Q: The target is the Putative restriction endonuclease domain-containing protein from Anaerolineae, and the binder is a 65-residue minibinder.
Target sequence: MVARERLTTEEFDHIASLPENREKRLEFIGREIVEVVSNNYASEITMKLATYLGMYLLTHPAGHMTGPDGGYIVSGERYMPDIAIVSSARQPESSHDAWNPNAPDLAVEVLSPTDEPSNLRIKIVNYLRAGTTVWVVDPNKQQVETYIPDMAPQTLTVVDTLTGGALLPDFELAVKDIFPANHPPSE
Starting binder: MSRREELRKEIKEIEPELSDEELEGTLDDLEVVKDIFSAEEIIKFFESGNGDALLDIAKRLKKNQ

Predicted complex (target, then binder):
């Protein structure tokens, strides 16, 4: 007996393609539809980090970067990371798919108040299973958690440096530079 | 009820086709992530159809110890 009804991938793809959903950012997480809702602060942080990554890619042409509207198939689910990079080795040409079948090499998730913690943890596990490195940016704590396949996660604070490791050689970014010049969060 | 007993019960309900041996092996693998994921979170992985993804990660972490 099925204890709880869940959507299939085909049912999600159909719903996401409907005209009334065209302007929504919908993800398929744990066999459920989840609407991605952000805010201006999270968006500003996303754009700041994307700028640094974009500048790096201009001088290190190693892949394709997408913003929040880019959709990916990740371990059979459908995610729209705030920033993603797919290496040129994995994807020589730009993708024209609604859902890129190549899982990204890097996914950046910038937290917002509406994020459900269990949904994020499911995404992290599926990203890692697909070989994706994940950066989880927490605006409230001004921290970055890094998840690299087969490695223990690390937490970086505003006194630390975010590095690209083997994925983005020579990429370095002071964590404090990801966040707008605001007062640090209180303890 | 212990964490392992809770997981055994809930995972068996979600995946009744697992043999007792397969279930105990699954529970052994999940011990690797006991300090990362709560029992409630693990149950949600299995309810959502992502139990295999969690097990793959647990097995990879075990190899790197």
């Amino acid at each position: 007996m099925v204890a709880r009804e869940r959507l299939t991938t085909e049912e999600f793809d159909h719903i996401a393609s409907l005209p009334e959903n065209r302007e929504k950012r919908l993800e398929f997480i744990g066999r459920e539809i989840v609407e991605v809702v952000s805010n201006n602060y999270a968006s500003e942080i996303t754009m700041k980090l994307a700028t640094y990554l974009g500048m790096y890619l201009l001088t290190h042409p190693a892949g394709h970067m997408t913003g929040p509207d880019g959709g990916y198939i990740v371990s059979g689910e459908r995610y729209m990371p705030d920033i993603a990079i797919v290496s040129s080795a994995r994807q020589p040409e730009s993708s024209h798919d609604a859902w890129n079948p190549n899982a990204p090499d890097l996914a950046v998730e910038v937290l917002s108040p509406t994020d459900e913690p269990s949904n994020l943890r499911i995404k992290i596990v599926n990203y890692l299973r697909a070989g994706t490195t994940v950066w989880v940016v927490d605006p409230n704590k001004q921290q970055v958690e890094t998840y690299i396949p087969d490695m223990a996660p690390q937490t970086l604070t505003v006194v630390d440096t975010l590095t690209g490791g083997a994925l983005l050689p020579d990429f370095e970014l002071a964590v404090k530079d990801i966040f707008p010049a605001n007062h640090p969060p209180s303890e | 009820m212990s964490r392992r007993e809770e997981l055994r019960k809930e995972i068996k309900e979600i995946e009744p086709e697992l043999s007792d041996e397969e279930l105990e092996g699954t529970l052994d693998d999940l011990e690797v992530v006991k300090d990362i994921f709560s029992a409630e979170e693990i149950i949600k992985f299995f309810e959502s159809g992502n139990g295999d993804a969690l097990l793959d990660i647990a097995k990879r972490l075990k190899k790197n110890q």
Do the structures and binding effects discussed here come from experiments?

A: No, every structure and every binding effect here is a computer prediction; nothing has been measured at the bench.

Q: The first round puts L54→F into the starting binder, in helix 4. Is this swap tolerated without loss of affinity?

A: No, some affinity is predicted to be lost, so the starting binder remains the template. L54 makes only a marginal contact with the target's V125, a nonpolar helix residue. With F54, the model no longer gives a dependable placement of the binder, so there are no new contacts to read. F is bulkier than L, and a likely reason is that this spot has little room for a ring.

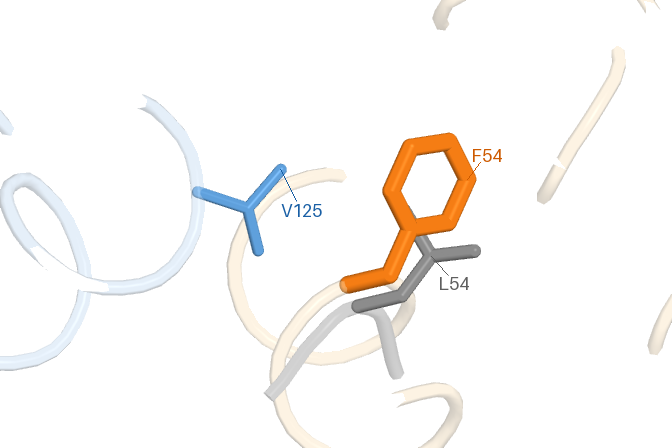
Close-up of L54→F in the binder, with the old side chain in gray, the new one in orange and the target's V125 in blue. Each close-up shows one of several predicted models, with close polar atoms joined by dashes; the discussion ignores those that don't recur across predictions.

Q: Next is I57→Y, also in helix 4. Should it go into the affinity-maturation round?

A: Yes; it is predicted to boost binding by a large margin, and Y57 joins the template. I57 rests against the target's L128 alone, whereas Y57 covers both L128 and V125. The larger aromatic side chain probably offers more surface to this nonpolar patch. Nearby, the binder's K44 now touches the target's S118, L61 reaches M151, and R60 trades a hydrogen bond with the backbone of R129 for a salt bridge with D150.

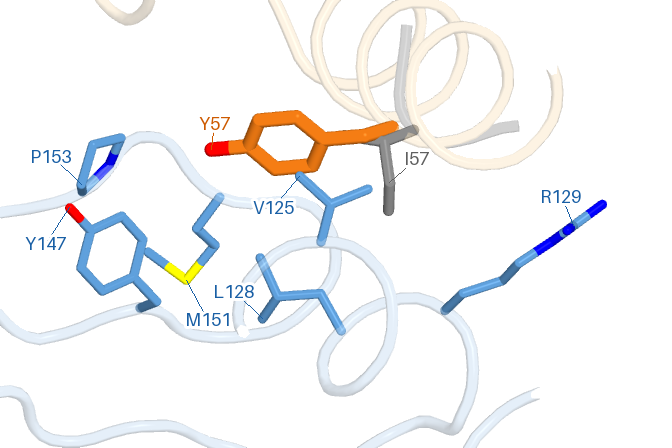
Close-up of I57→Y in the binder, with the target's V125, L128, R129, Y147, M151 and P153.

Q: With Y57 in the template, the following round tries I14→M in helix 1. Characterise the effect of this swap on binding to the target.

A: Neutral: predicted binding is essentially unaltered, and the template keeps I14. Neither I14 nor M14 has a lasting contact with the target. Both side chains are nonpolar, so the swap changes little in character, and it happens away from the working surface.

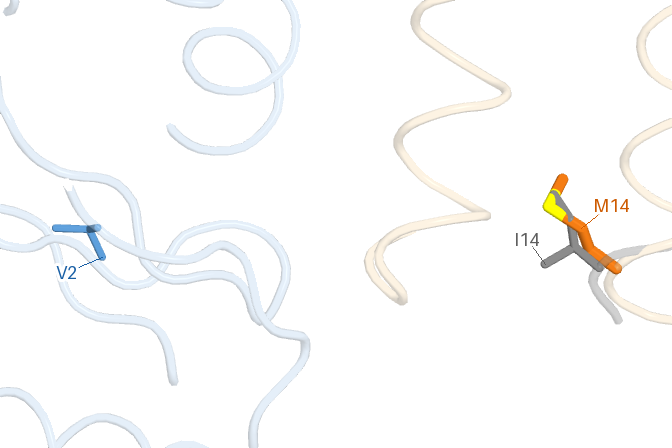
Close-up of I14→M in the binder, with the target's V2.

Q: Now back to position 57, with Y57→L. Does it weaken or strengthen the grip of this binder on the target?

A: It weakens the predicted grip, plainly though not drastically, so Y57 stays in the template. Y57 lies against the target's V125 and L128; L57 keeps just a faint touch on V125. Two neighbours also let go: the binder's K44 leaves S118 and its L61 leaves M151. L is nonpolar, as Y's ring largely is, but smaller, which suggests that greasiness alone doesn't fill this site.

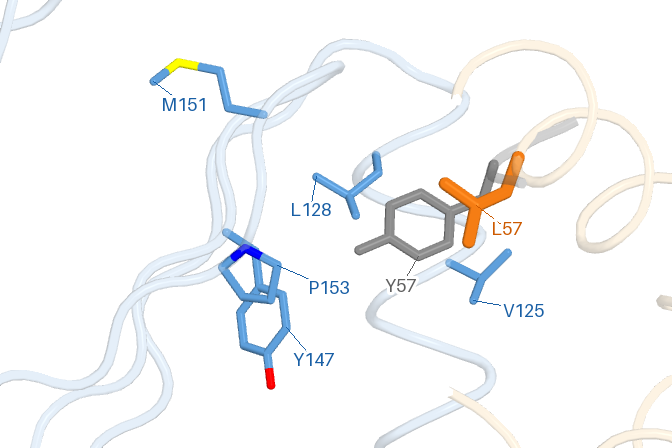
Close-up of Y57→L in the binder, with the target's V125, L128, Y147, M151 and P153.

Q: The next round combines I36→T + E41→D + F45→Y, in helices 2 and 3. Is the set tolerated without loss of affinity?

A: No, predicted affinity falls heavily, and the template is unchanged. In the template, I36 makes a hydrogen bond from its own backbone to the target's R121 and its side chain meets P153. E41 forms a salt bridge with R121, while F45 covers R121, I122 and V125. None of this can be traced reliably in the modelled variant. D41 keeps the negative charge on a shorter side chain, which may reach R121 less well, but the three swaps can't be judged separately.

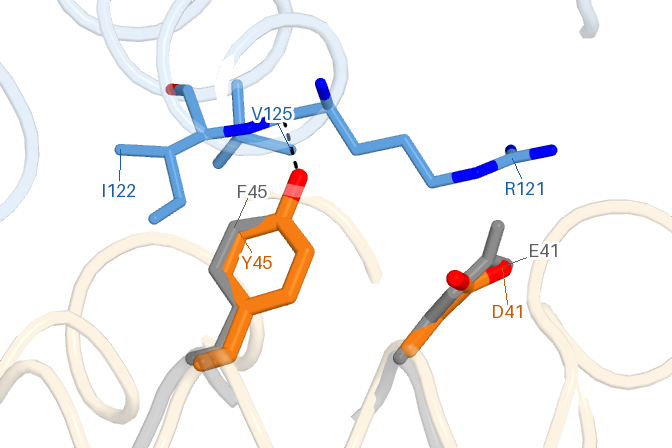
Close-up of E41→D and F45→Y in the binder, with the target's R121, I122 and V125.

Q: What about F37→Y, in the loop before helix 3: should it go into the affinity-maturation round?

A: No; it is predicted to undermine binding, by a plain margin, and F37 stays in the template. F37 lies across the target's R121 and V125. Y37 holds on to R121 but loses V125. The ring is still there, so the added polar hydroxyl is the probable culprit beside a nonpolar residue.

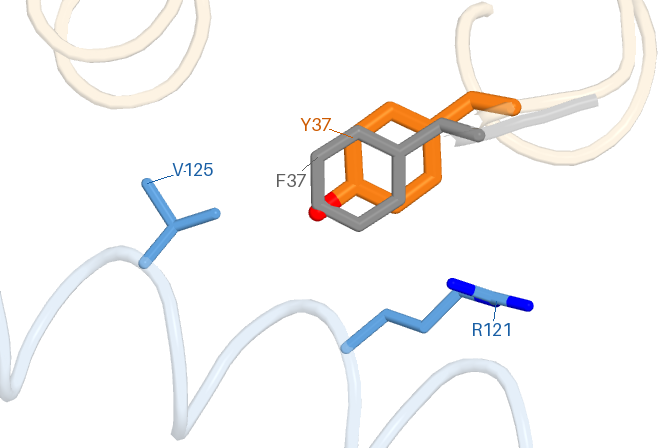
Close-up of F37→Y in the binder, with the target's R121 and V125.

Q: Another combination follows: I36→L + F37→E + R60→H. Characterise its effect on binding to the target.

A: Strongly unfavourable: predicted binding suffers badly, and the template stands. Before the change, I36 contributes its backbone hydrogen bond to the target's R121 and a contact with P153, F37 covers R121 and V125, and R60 pairs with D150 through a salt bridge. Afterwards the model finds no trustworthy arrangement for any of them. A charged E37 is likely to sit poorly against V125, though the loss can't be assigned to that swap alone.

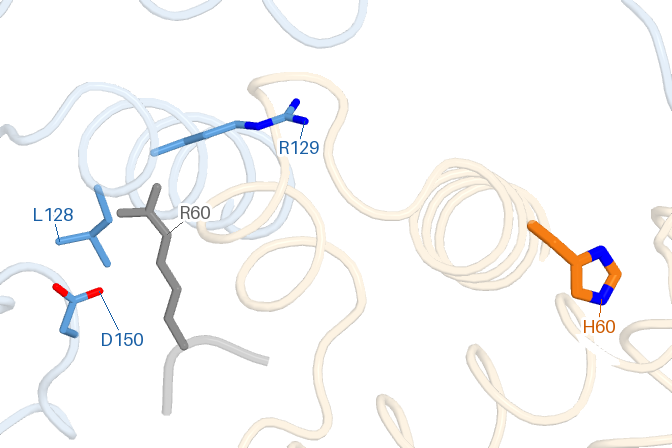
R60→H in the binder, laid onto the earlier design's pose, with the target's L128, R129 and D150.

Q: P16→K changes a loop residue near the start of the binder. Does it weaken or strengthen the grip on the target?

A: Neither; the predicted grip is essentially unchanged, and P16 is kept in the template. Neither P16 nor K16 maintains a contact with the target. The swap adds a positive charge, but apparently too far from the interface to matter.

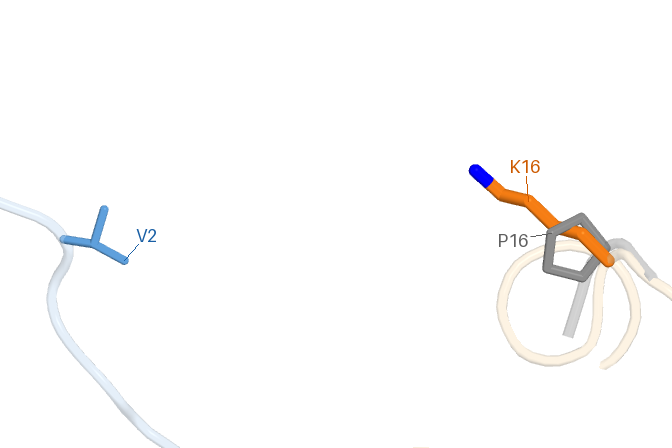
Close-up of P16→K in the binder, with the target's V2.

Q: The next swap is S48→W, at the end of helix 3. Is it tolerated without loss of affinity?

A: No, a large loss of affinity is predicted, and the template keeps S48. This small side chain sits against G30, in a loop of the target. With W48 the predicted complex loses its definition. W is far larger than S, so crowding against that loop is the likely problem.

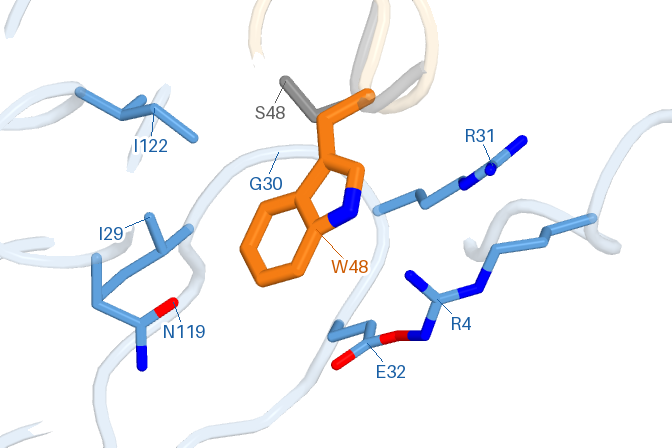
Close-up of S48→W in the binder, with the target's R4, I29, G30, R31, E32, N119 and I122.

Q: Now F37→I + E41→T + F45→Y are tried together. Should they go into the affinity-maturation round?

A: No; together they are predicted to undermine binding severely, and none enters the template. F37 and F45 both cover the target's R121 and V125, with F45 also touching I122, and E41 holds R121 by a salt bridge. The variant's contacts can't be read with any assurance. T41 has no charge, so it can't form that salt bridge, which may be part of the damage. How much each swap contributes remains unknown.

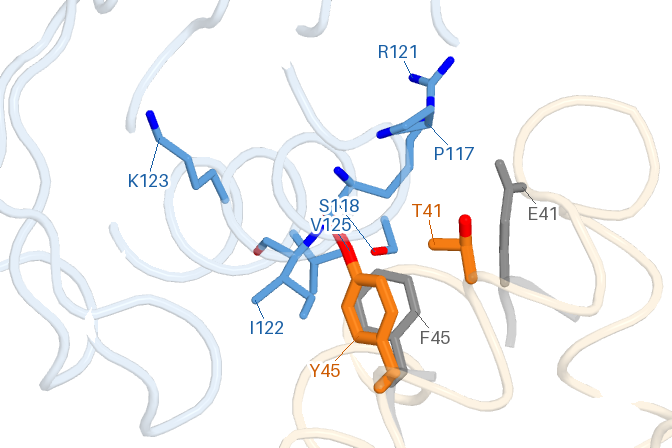
Close-up of E41→T and F45→Y in the binder, with the target's P117, S118, R121, I122, K123 and V125.

Q: The following round joins K34→A + F45→I + N50→Q, spread over helices 2, 3 and 4. Characterise the effect on binding to the target.

A: Highly favourable: predicted binding improves by a large margin, and all three swaps enter the template. Position 34 has no lasting target contact before or after. I45 still meets the target's R121 and V125 but gives up I122. Q50 preserves what N50 does: hydrogen bonds to E77 and N126, plus contact with I122. Elsewhere, the binder's S48 gains I122, A53 gains V125 and D52 gains a salt bridge with R129, while Y57 leaves V125. The smaller I45 may let neighbours settle closer, but the gain belongs to the trio.

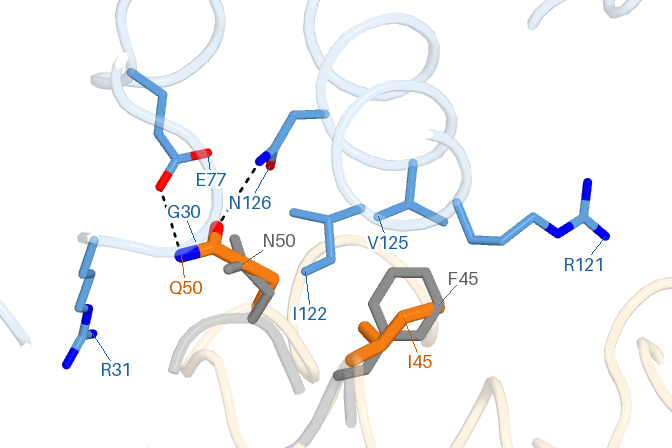
Close-up of F45→I and N50→Q in the binder, with the target's G30, R31, E77, R121, I122, V125 and N126.

Q: On this new template, helix 4 receives L54→Y + D56→Y + Y57→F. Does the set weaken or strengthen the grip on the target?

A: It weakens the predicted grip severely, so the template is untouched. There, L54 rests on the target's V125 and D56 forms a salt bridge with R129. Y57 lies against L128 and P149, and its side chain hydrogen-bonds to the backbone of M151. The variant yields no reliable picture of these contacts. Y56 lacks the negative charge needed to pair with R129, one plausible cause among three changes made at once.

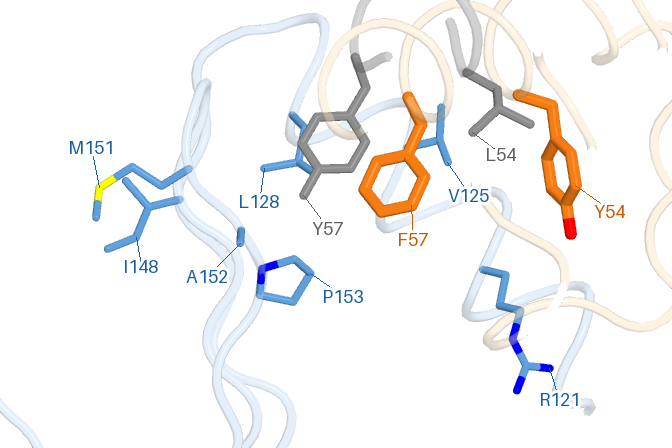
Close-up of L54→Y and Y57→F in the binder, with the target's R121, V125, L128, I148, M151, A152 and P153.

Q: L54→F returns, this time on the improved template. Is it tolerated without loss of affinity now?

A: No, the predicted loss is large, and L54 remains in the template. F54 still touches the target's V125, as L54 does. The trouble shows around it: the binder's I45 and A53 lose V125, and Q50 loses I122. The bulkier ring probably pushes its neighbours out of place.

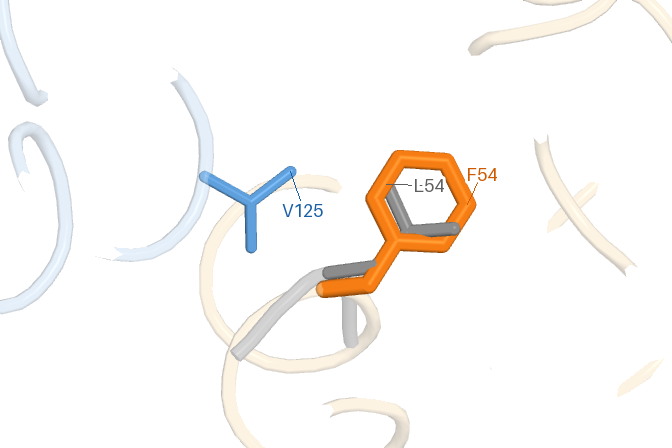
Close-up of L54→F in the improved binder, with the target's V125.

Q: Further along helix 4 comes L61→Y. Should it go into the affinity-maturation round?

A: No; it is predicted to undermine binding, by a plain margin, and the template retains L61. L61 rests on the target's M151, and Y61 covers both M151 and A152. The binder's R60 and N64 also gain contact with D150, while Y57 loses P149. On balance the contacts look richer, so they don't explain the poorer prediction.

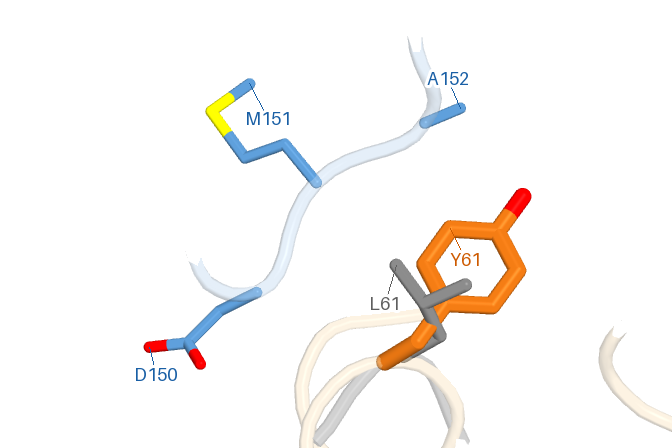
Close-up of L61→Y in the binder, with the target's D150, M151 and A152.

Q: In helix 3, K44→F replaces a charged side chain with an aromatic one. Characterise the effect on binding to the target.

A: Neutral: predicted binding is about the same, and K44 stays in the template. K44 touches the target's S118; F44 does too, and adds I122. The binder's R60 gains contact with D150, but D52 loses its salt bridge with R129. These gains and losses may roughly cancel.

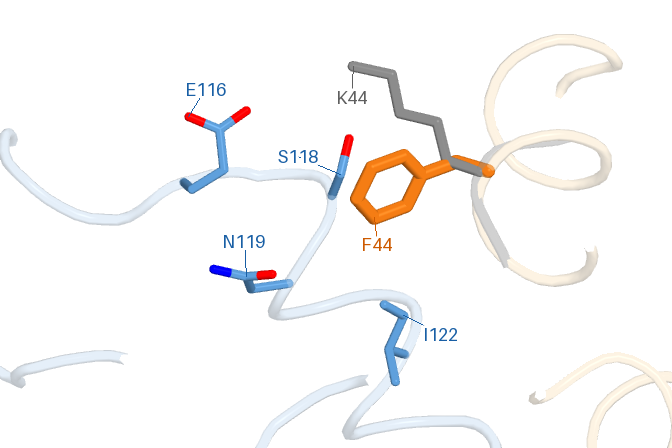
Close-up of K44→F in the binder, with the target's E116, S118, N119 and I122.

Q: Another triple swap is F37→L + G49→V + Y57→R. Does it weaken or strengthen the grip on the target?

A: It weakens the predicted grip by a large margin, and the template holds. F37 covers the target's R121 and V125, G49 lies at the edge of contact with R31, and Y57 rests on L128 and P149 while hydrogen-bonding to the backbone of M151. The model can't settle where the altered residues go. R57 brings a positive charge and no ring to a largely nonpolar site, a probable handicap, but the other two swaps may share the blame.

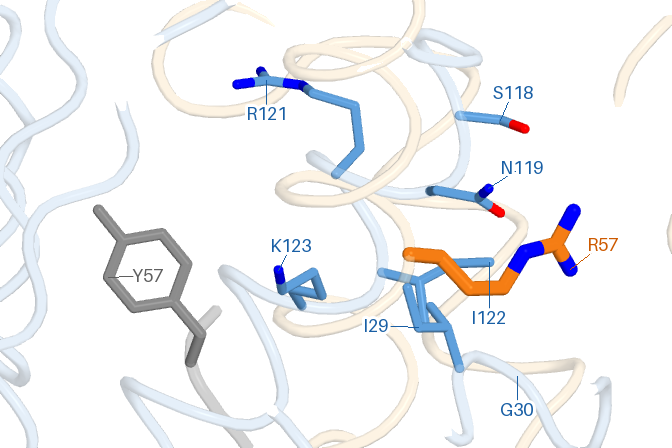
Y57→R in the binder, laid onto the earlier design's pose, with the target's I29, G30, S118, N119, R121, I122 and K123.

Q: Which design is the overall best, and what does it carry?

A: The best is the template carrying I57→Y, K34→A, F45→I and N50→Q, predicted to bind far better than the starting binder.
Best binder: MSRREELRKEIKEIEPELSDEELEGTLDDLEVVADIFSAEEIIKIFESGQGDALLDYAKRLKKNQ

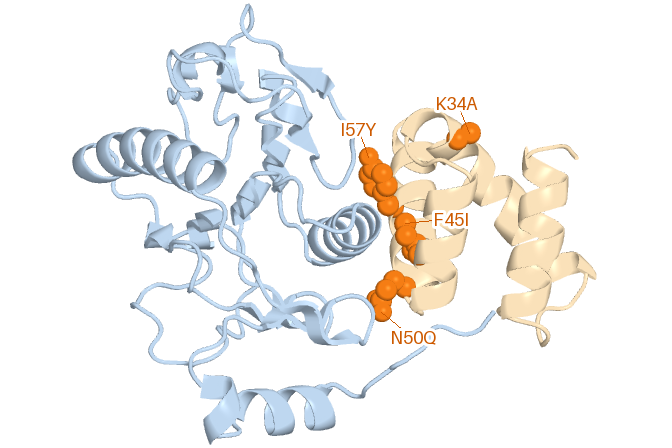
The whole complex, with the target in pale blue, the binder in pale orange and the side chains that differ from the start as orange spheres.

Q: What, then, does this target want from a binder?

A: The predictions favor a nonpolar core against the target's helix, around R121, V125 and L128, framed by charged pairs. At binder position 37, F is the best choice tried: Y alone is worse, and I, L and E appear only in failed combinations. Position 57 favors Y over I or L; F and R there fail only alongside other swaps. Position 54 wants L, since F fails on both templates. Position 61 also favors L, despite Y's extra contacts.

At 45, I belongs to the winning trio, though its own share is unproven; Y appears only in failed sets. At 50, N and Q both make the hydrogen bonds to the target's E77 and N126. Position 48 should stay small beside G30, as W is heavily penalized.

For charge, E41 suits R121, D52 and D56 suit R129, and R60 suits D150. Keeping these pairs is sensible, but none is proven essential: E41, D56 and R60 change only in combinations, and the K44→F round loses the D52 pair at no predicted cost. Position 44 accepts K or F. Positions 14 and 16, away from the contacts, tolerate the swaps tried but offer no gain. The main things to avoid are extra bulk at 48 and 54 and a polar group on the ring at 37.